Interviewer: The target is Peptidase C39 domain-containing protein, possibly a single domain of it: MWIKYNANPVANRVEDCAIRAVAVALDISWEYAFDLIAKNAKEMGNVMHSNAVFGSVLRQHGFKRFIVPNSCPDCYSLIDFCMDNPEGVYVVGLDSHVVAVIDGNYIDTWDSGNEIPIYYWKEIENGI

The starting minibinder is: QTFRLSSDDPFFLYFSRRLRERFLKNAPRLRRAVRAGDDPDLSPASRRRALEILAAARASPSAFRSVLNGSENTNTAFLFLLLAARRA

Co-folded model of the target and the binder:
């Protein structure tokens, strides 16, 4: 289900979806998520919003990435993803957007439920 | 074929039931976390709302679903409870 929430303490409308999603998924402050991503961005010589950069932070915190095949025209939506994944922590990649999903709830500043997943990161708990 | 859920869809009822059970299972610990008062990101209003969400979970399935449908006014409280229920 949609939980409208902005982890950014300034609460302005900026292109920080990767930082917001990492903050929620790791249960950390937006500022600390920023610091983790910035550190890896510098080490990798890449931009913070790069899938490789924020993905490396998630990988360091026990997440694994999976590809979602193209489902259109019978489009498999973020709501459908949440219905199929009622337990666990995920960071879901959409078209030009990223959103945290916790126990079937997507946490976003707008209702992204109609967007189409193209990949996701799943938190892996010690061999499960 | 997949399609969107409405607020009265059977899958919404299923999701709300699962969440209610999780909050009830953890209710003493969640109430203590809310009442501890040391989270700087949880305003007094959000703290009161978190206790109301837990009370709605205890009251009935329909009371809990009603709180979820109105969650735009209480989203910080709900996210706090959701994350606190997952903490070791």
């Amino acid at each position: 289900m949609w939980i409208k929430y902005n982890a950014n303490p300034v609460a302005n409308r900026v292109e920080d979806c990767a930082i917001r999603a990492v903050a929620v998924a790791l249960d950390i402050s937006w500022e600390y998520a920023f610091d983790l991503i910035a550190k890896n961005a510098k080490e990798m010589g890449n931009v913070m919003h790069s899938n490789a950069v924020f993905g490396s932070v998630l990988r360091q915190h026990g997440f694994k990435r999976f590809i979602v095949p193209n489902s259109c025209p019978d489009c498999y939506s973020l709501i459908d993803f949440c219905m199929d994944n009622p337990e666990g922590v995920y960071v879901v990649g959409l078209d030009s957007h990223v959103v945290a999903v916790i126990d079937g709830n997507y946490i976003d500043t707008w209702d992204s439920g109609n967007e189409i997943p193209i990949y996701y990161w799943k938190e892996i708990e010690n061999g499960i | 074929q997949t399609f969107r859920l409405s607020s009265d869809d059977p899958f919404f009822l299923y999701f709300s039931r699962r969440l209610r059970e999780r909050f009830l299972k953890n209710a003493p610990r969640l109430r203590r976390a809310v009442r501890a008062g040391d989270d700087p990101d949880l305003s007094p209003a959000s703290r009161r709302r978190a206790l109301e969400i837990l009370a709605a979970a205890r009251a009935s399935p329909s009371a809990f679903r009603s709180v979820l449908n109105g969650s735009e006014n209480t989203n910080t409280a709900f996210l706090f409870l959701l994350l606190a229920a997952r903490r070791a």

All structures and binding outcomes here are computed predictions, not measurements.

True or false: lysine in place of the binder's Arg86 strengthens binding.

Designer: False; predicted binding is essentially unchanged. Arginine, on helix 4, forms salt bridges with the target's Asp103, Glu123 and Glu125. Lysine keeps only the Asp103 bridge, which, with its nearby packing, apparently suffices. The parent sequence, meaning the best so far, stays as it is.

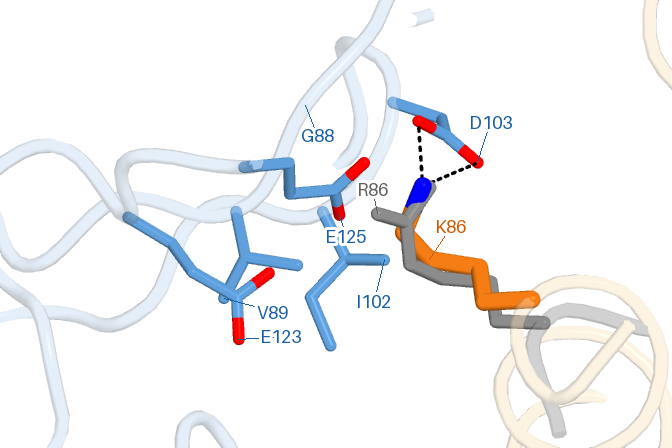
Lysine (orange) in place of Arg86 (gray), with target Asp103, Glu123 and Glu125 among the residues in blue. Throughout, dashed lines are the polar contacts of just the one model drawn; a bond that most other predictions lack is treated as absent in the text.

Interviewer: Is glutamate in place of Phe11 affinity-enhancing, affinity-reducing or neutral?

Designer: Neutral, as modelled. Both side chains rest against the target's Met83 from helix 1, so the aromatic ring seems dispensable.

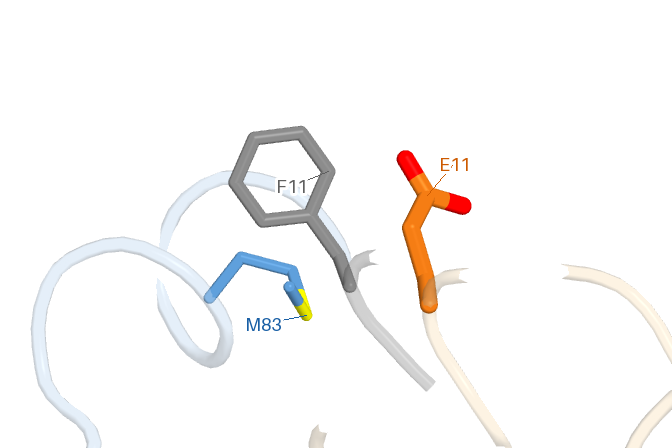
Glutamate in place of Phe11, with target Met83.

Interviewer: Where does leucine in place of Phe78 land relative to the parent sequence?

Designer: Above it in the predictions, so Leu78 is carried forward. Phenylalanine on helix 4 lies against the target's Ile3, which leucine only grazes, while the binder's Phe15 gains contact with target Met1. A smaller side chain may let the binder settle better.

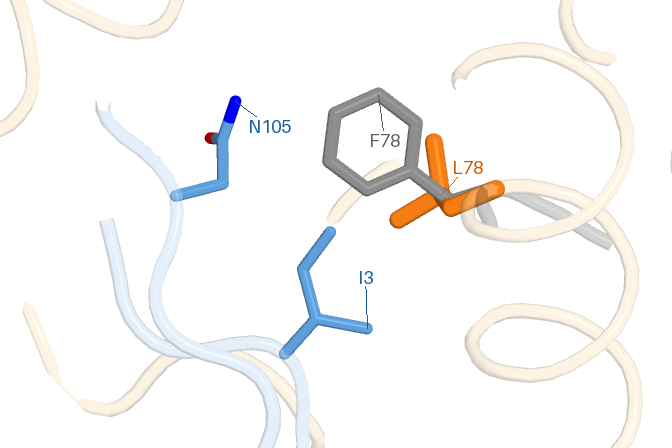
Leucine in place of Phe78, with target Ile3 and Asn105.

Interviewer: Your verdict on methionine in place of Leu82: help, hindrance or neither?

Designer: Neither, by prediction. Methionine preserves this helix 4 position's contacts with the target's Ile102 and Asn105 and also reaches Ile3, without evident benefit.

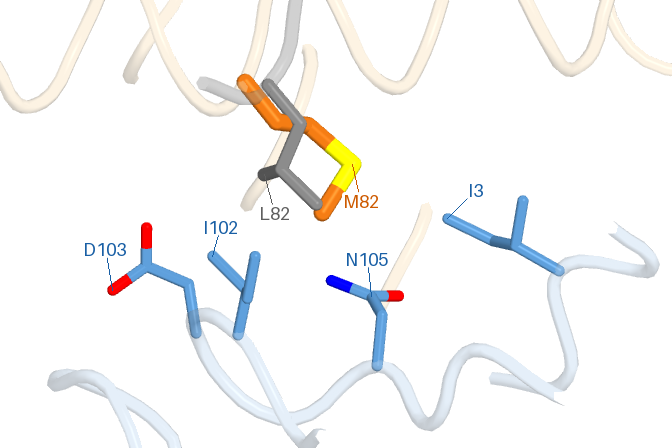
Methionine in place of Leu82, with target Ile3, Ile102 and Asn105.

Interviewer: What is the expected outcome of tyrosine in place of Phe15?

Designer: Probably diminished binding. From helix 1, either ring sits against the target's Met1, Cys82, Met83 and Gly104. Tyrosine adds hydrogen bonds to the backbone of Cys82 and Met83, but these may not repay the cost of taking its hydroxyl out of water.

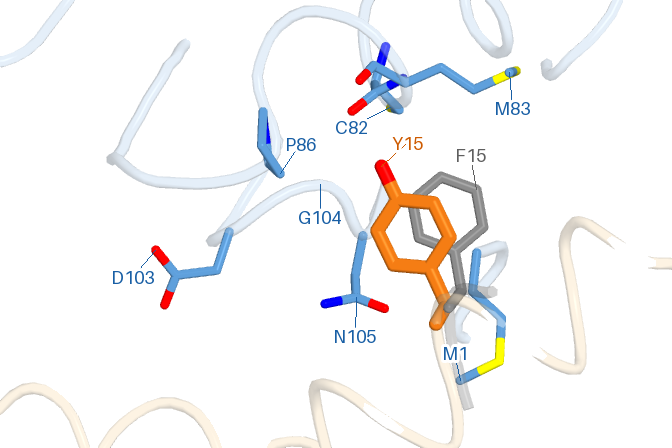
Tyrosine in place of Phe15, with target Met1, Cys82, Met83 and Gly104.

Interviewer: How does the variant with arginine in place of Leu24 compare with the parent sequence?

Designer: Their predicted affinities match closely. Neither residue at this helix 1 position makes lasting contact with the target.

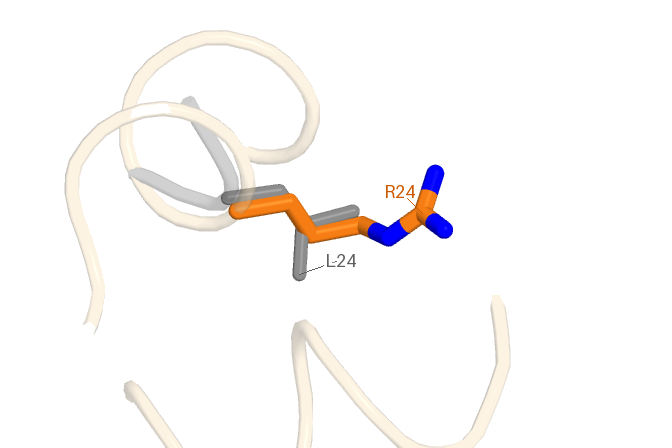
Arginine in place of Leu24, with no target residue close enough to draw.

Interviewer: True or false: histidine in place of Leu82 strengthens binding.

Designer: False; predicted binding gets far weaker. Leucine nestles against the target's Ile102 and Asn105, where a rigid, polar ring may fit poorly. This variant yields no reliable bound arrangement, so its contacts cannot confirm that.

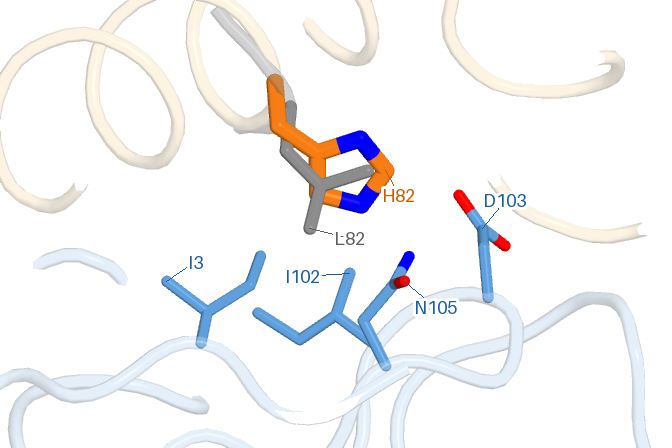
Histidine in place of Leu82, with target Ile102 and Asn105.

Interviewer: How would you classify valine in place of Leu19?

Designer: Neutral for computed affinity. Both side chains, on helix 1, merely brush the target's Met1 and Asn105, so shortening probably sacrifices little.

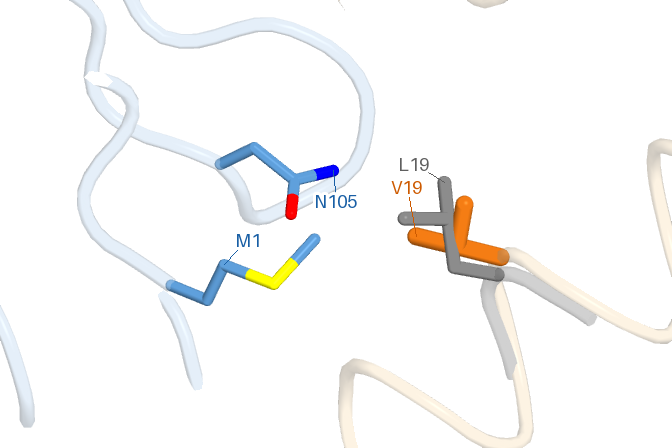
Valine in place of Leu19, with target Met1 and Asn105.

Interviewer: Where does arginine in place of Asp41 land?

Designer: Above the parent sequence in predicted binding, so Arg41 joins Leu78. Aspartate in this binder loop has no stable partner on the target, whereas the longer, positive arginine forms a salt bridge with target Asp27.

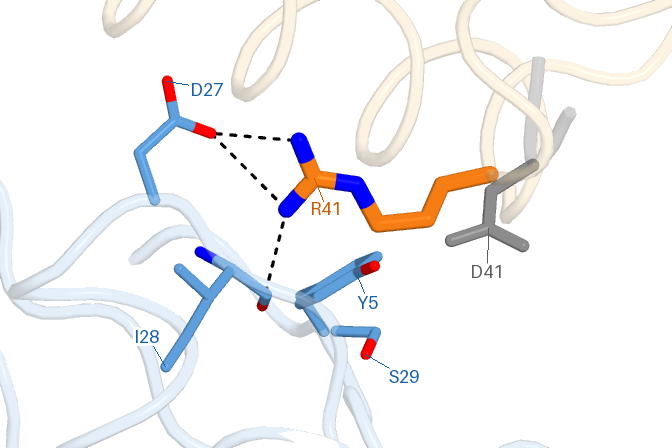
Arginine in place of Asp41, with target Tyr5, Asp27, Ile28 and Ser29.

Interviewer: With Arg41 present, is tyrosine in place of Phe15 a help, a hindrance or neither?

Designer: A predicted hindrance. Tyrosine hydrogen-bonds to the backbone of target Cys82 but gives up phenylalanine's packing against Cys82 and Met83. The binder's Phe11 also loses target Ile79. Again, this patch seems to prefer a nonpolar ring.

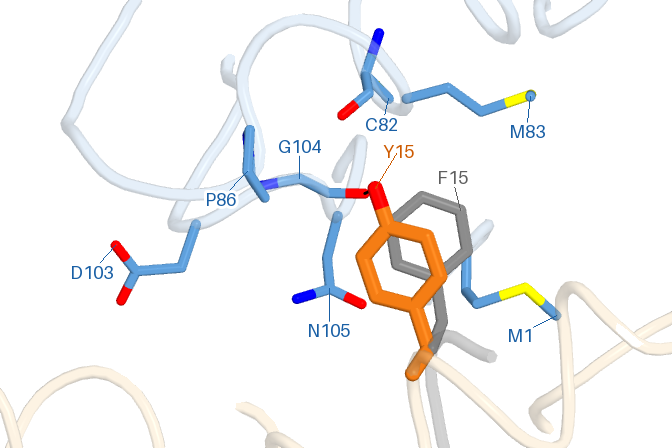
Tyrosine in place of Phe15, with target Met1, Cys82, Met83 and Gly104.

Interviewer: What should we expect from lysine in place of Thr2?

Designer: Probably unchanged binding. Threonine, in the binder's opening loop, only skims the target's Lys4. Lysine meets target Ile79 and pairs with Asp80, but the binder's Arg18 loses a hydrogen bond to the backbone of target Pro86, perhaps offsetting that.

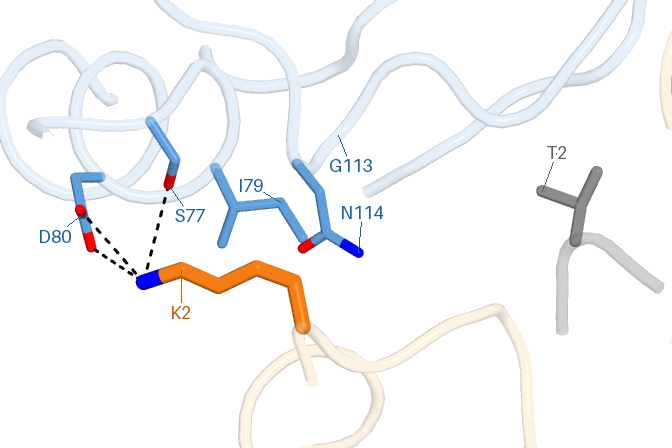
Lysine in place of Thr2, with the old binder overlaid on the new pose, beside target Ile79 and Asp80.

Interviewer: How does isoleucine in place of Arg86 compare with the parent sequence?

Designer: It falls short in predicted affinity. Isoleucine touches the target's Ile102 but forfeits the salt bridges to Asp103, Glu123 and Glu125. Since lysine is tolerated, positive charge seems to be what this acidic patch needs.

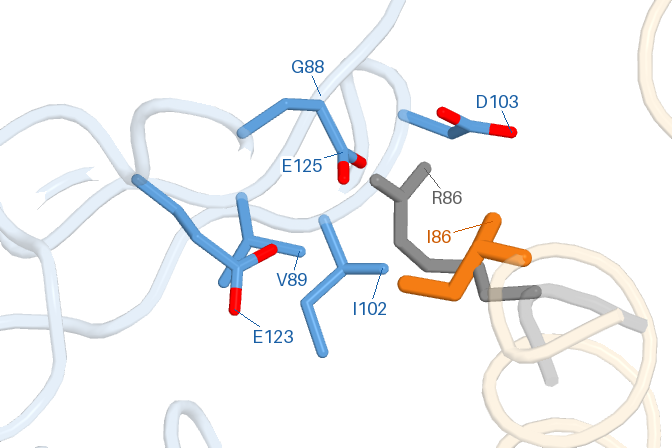
Isoleucine in place of Arg86, with target Ile102, Asp103, Glu123 and Glu125.

Interviewer: True or false: isoleucine in place of Thr2 strengthens binding.

Designer: False; modelled binding stays about level. Threonine hardly engages target Lys4, and isoleucine finds no consistent partner.

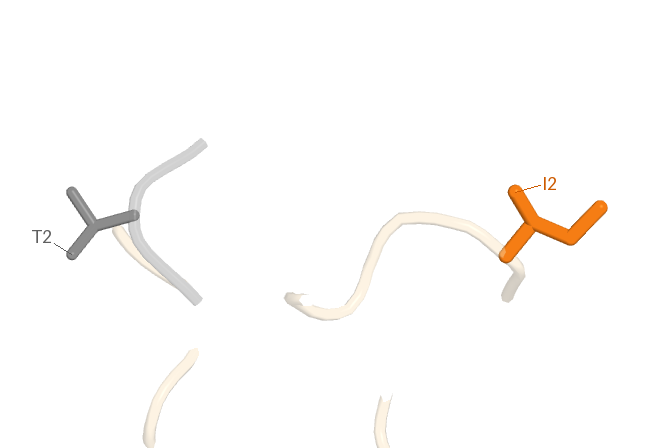
Isoleucine in place of Thr2, with the old binder overlaid on the new pose and no target residue close enough to draw.

Interviewer: How would you classify glycine in place of Arg41?

Designer: Affinity-reducing, by prediction. Without a side chain, this loop position loses its salt bridge to the target's Asp27.

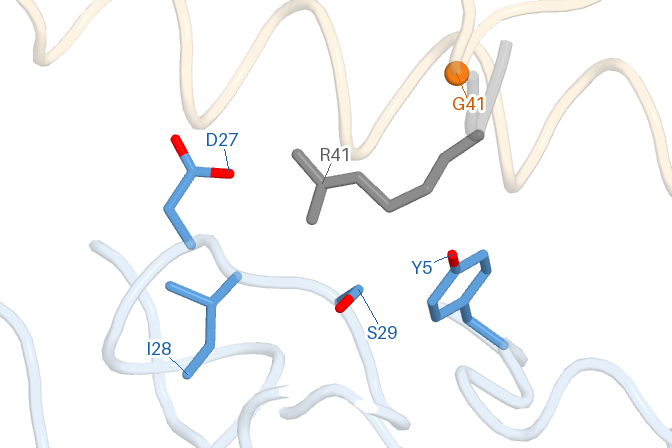
Glycine in place of Arg41, with target Asp27 and its neighbors.

Interviewer: Where does serine in place of Arg41 land?

Designer: Below the parent sequence, as computed. Short, uncharged serine also loses target Asp27. That suggests arginine's advantage comes from the salt bridge, beyond simply removing aspartate's negative charge.

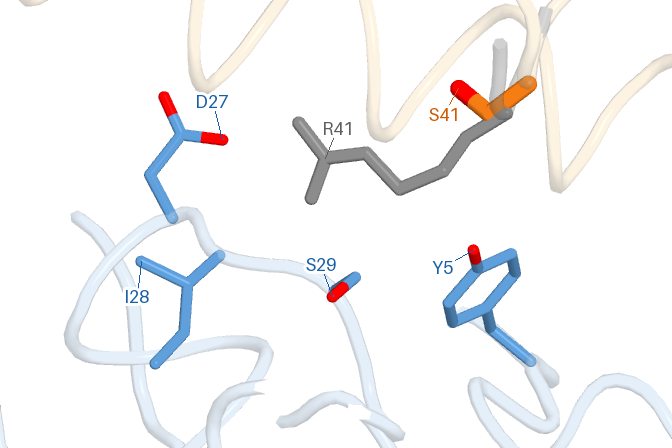
Serine in place of Arg41, with target Asp27 and its neighbors.

Interviewer: What is your verdict on glycine in place of Leu79?

Designer: A large hindrance to predicted binding. Leucine on helix 4 fits against the target's Tyr5, Val24 and Ile107, while the glycine variant cannot be placed on the target with confidence. The replacement probably removes a hydrophobic anchor and may also loosen the helix.

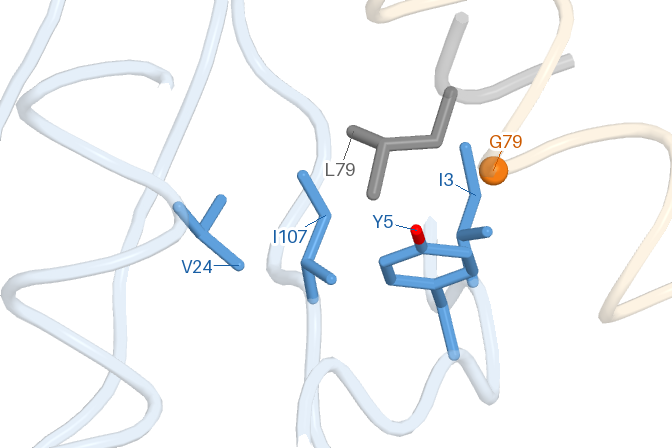
Glycine in place of Leu79, with target Tyr5, Val24 and Ile107.

Interviewer: What is the expected outcome of tryptophan in place of Thr2?

Designer: Probably unchanged binding. Threonine's glancing contact with target Lys4 gives way to packing against target Trp2, while the binder's Arg18 loses its hydrogen bond to target Pro86. This position appears to accept very different side chains.

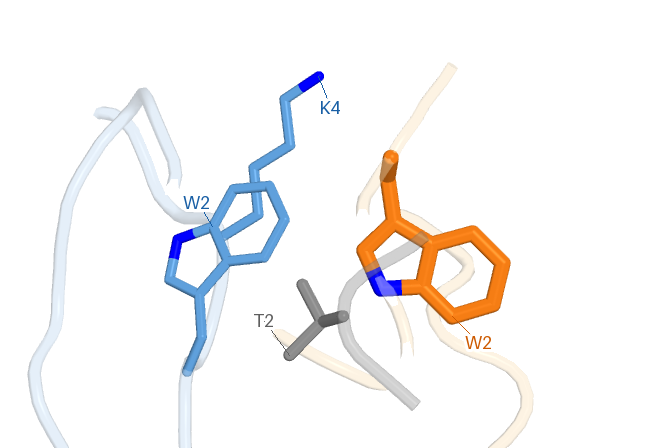
Tryptophan in place of Thr2, with the old binder overlaid on the new pose, beside target Trp2 and Lys4.

Interviewer: How does arginine in place of Phe11 compare with the parent sequence?

Designer: It is predicted to outperform it, so Arg11 is kept. Phenylalanine touches the target's Ile79 and Met83. Arginine retains Met83, and the binder's Phe15 picks up target Ile79 while leaving Gly104. Glutamate here is neutral in an earlier parent sequence, so positive charge may help, but no new salt bridge appears and the contacts do not clearly explain the gain.

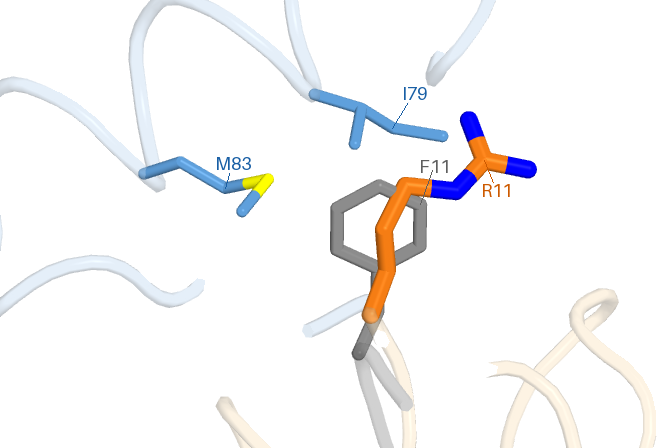
Arginine in place of Phe11, with target Ile79 and Met83.

Interviewer: True or false: with Arg11 present, histidine in place of Leu82 strengthens binding.

Designer: False; computed binding is far weaker. Histidine hydrogen-bonds to the target's Asn105 but loses leucine's contact with Ile102. The binder's Leu83 also leaves Ile102, and its Arg86 loses the bridge to target Glu125. With methionine tolerated, the site appears to need a pliable, nonpolar side chain.

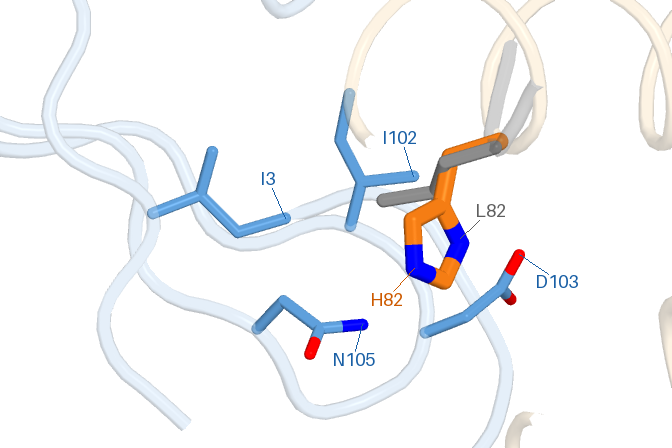
Histidine in place of Leu82, with target Ile102 and Asn105.

Interviewer: Which design is best overall?

Designer: The one combining Arg11, Arg41 and Leu78. It has a confidently modelled interface and is predicted to bind far better than the start: QTFRLSSDDPRFLYFSRRLRERFLKNAPRLRRAVRAGDDPRLSPASRRRALEILAAARASPSAFRSVLNGSENTNTALLFLLLAARRA

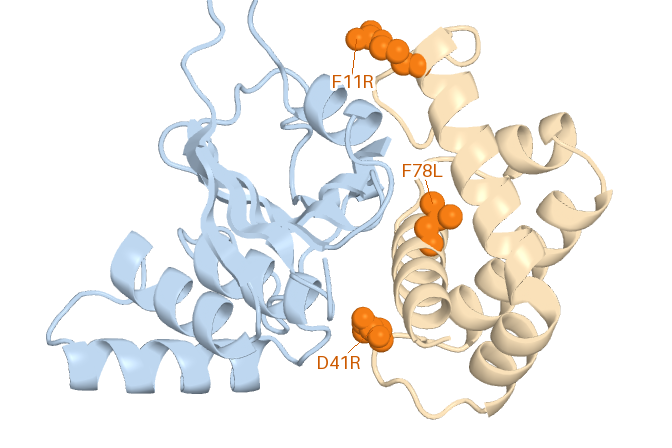
The final complex, with the target pale blue, the binder pale orange, and the replacements Arg11, Arg41 and Leu78 as orange spheres.

Interviewer: What does this target want from a binder?

Designer: The predictions favor nonpolar anchors flanked by positive charges. The binder's Phe15 covers the target's Met1, Ile79, Cys82 and Met83. Its Leu79 meets target Tyr5 and Ile107, and leucine or methionine at position 82 meets target Ile102 and Asn105.

Around these anchors, they favor arginine at binder position 41 for target Asp27, and arginine or lysine at 86 for target Asp103. The binder's Arg18, Arg22 and Arg87 also form salt bridges, though no variant tests them. Arginine at 11 and leucine at 78 are preferred to phenylalanine, for less certain reasons, while positions 2, 19 and 24 tolerate the replacements tried.

The predictions argue most strongly against glycine at 79 and histidine at 82, and also against tyrosine at 15 and losing the positive charge at 41 or 86. At positions 15 and 82, they favor nonpolar packing over an added hydrogen bond.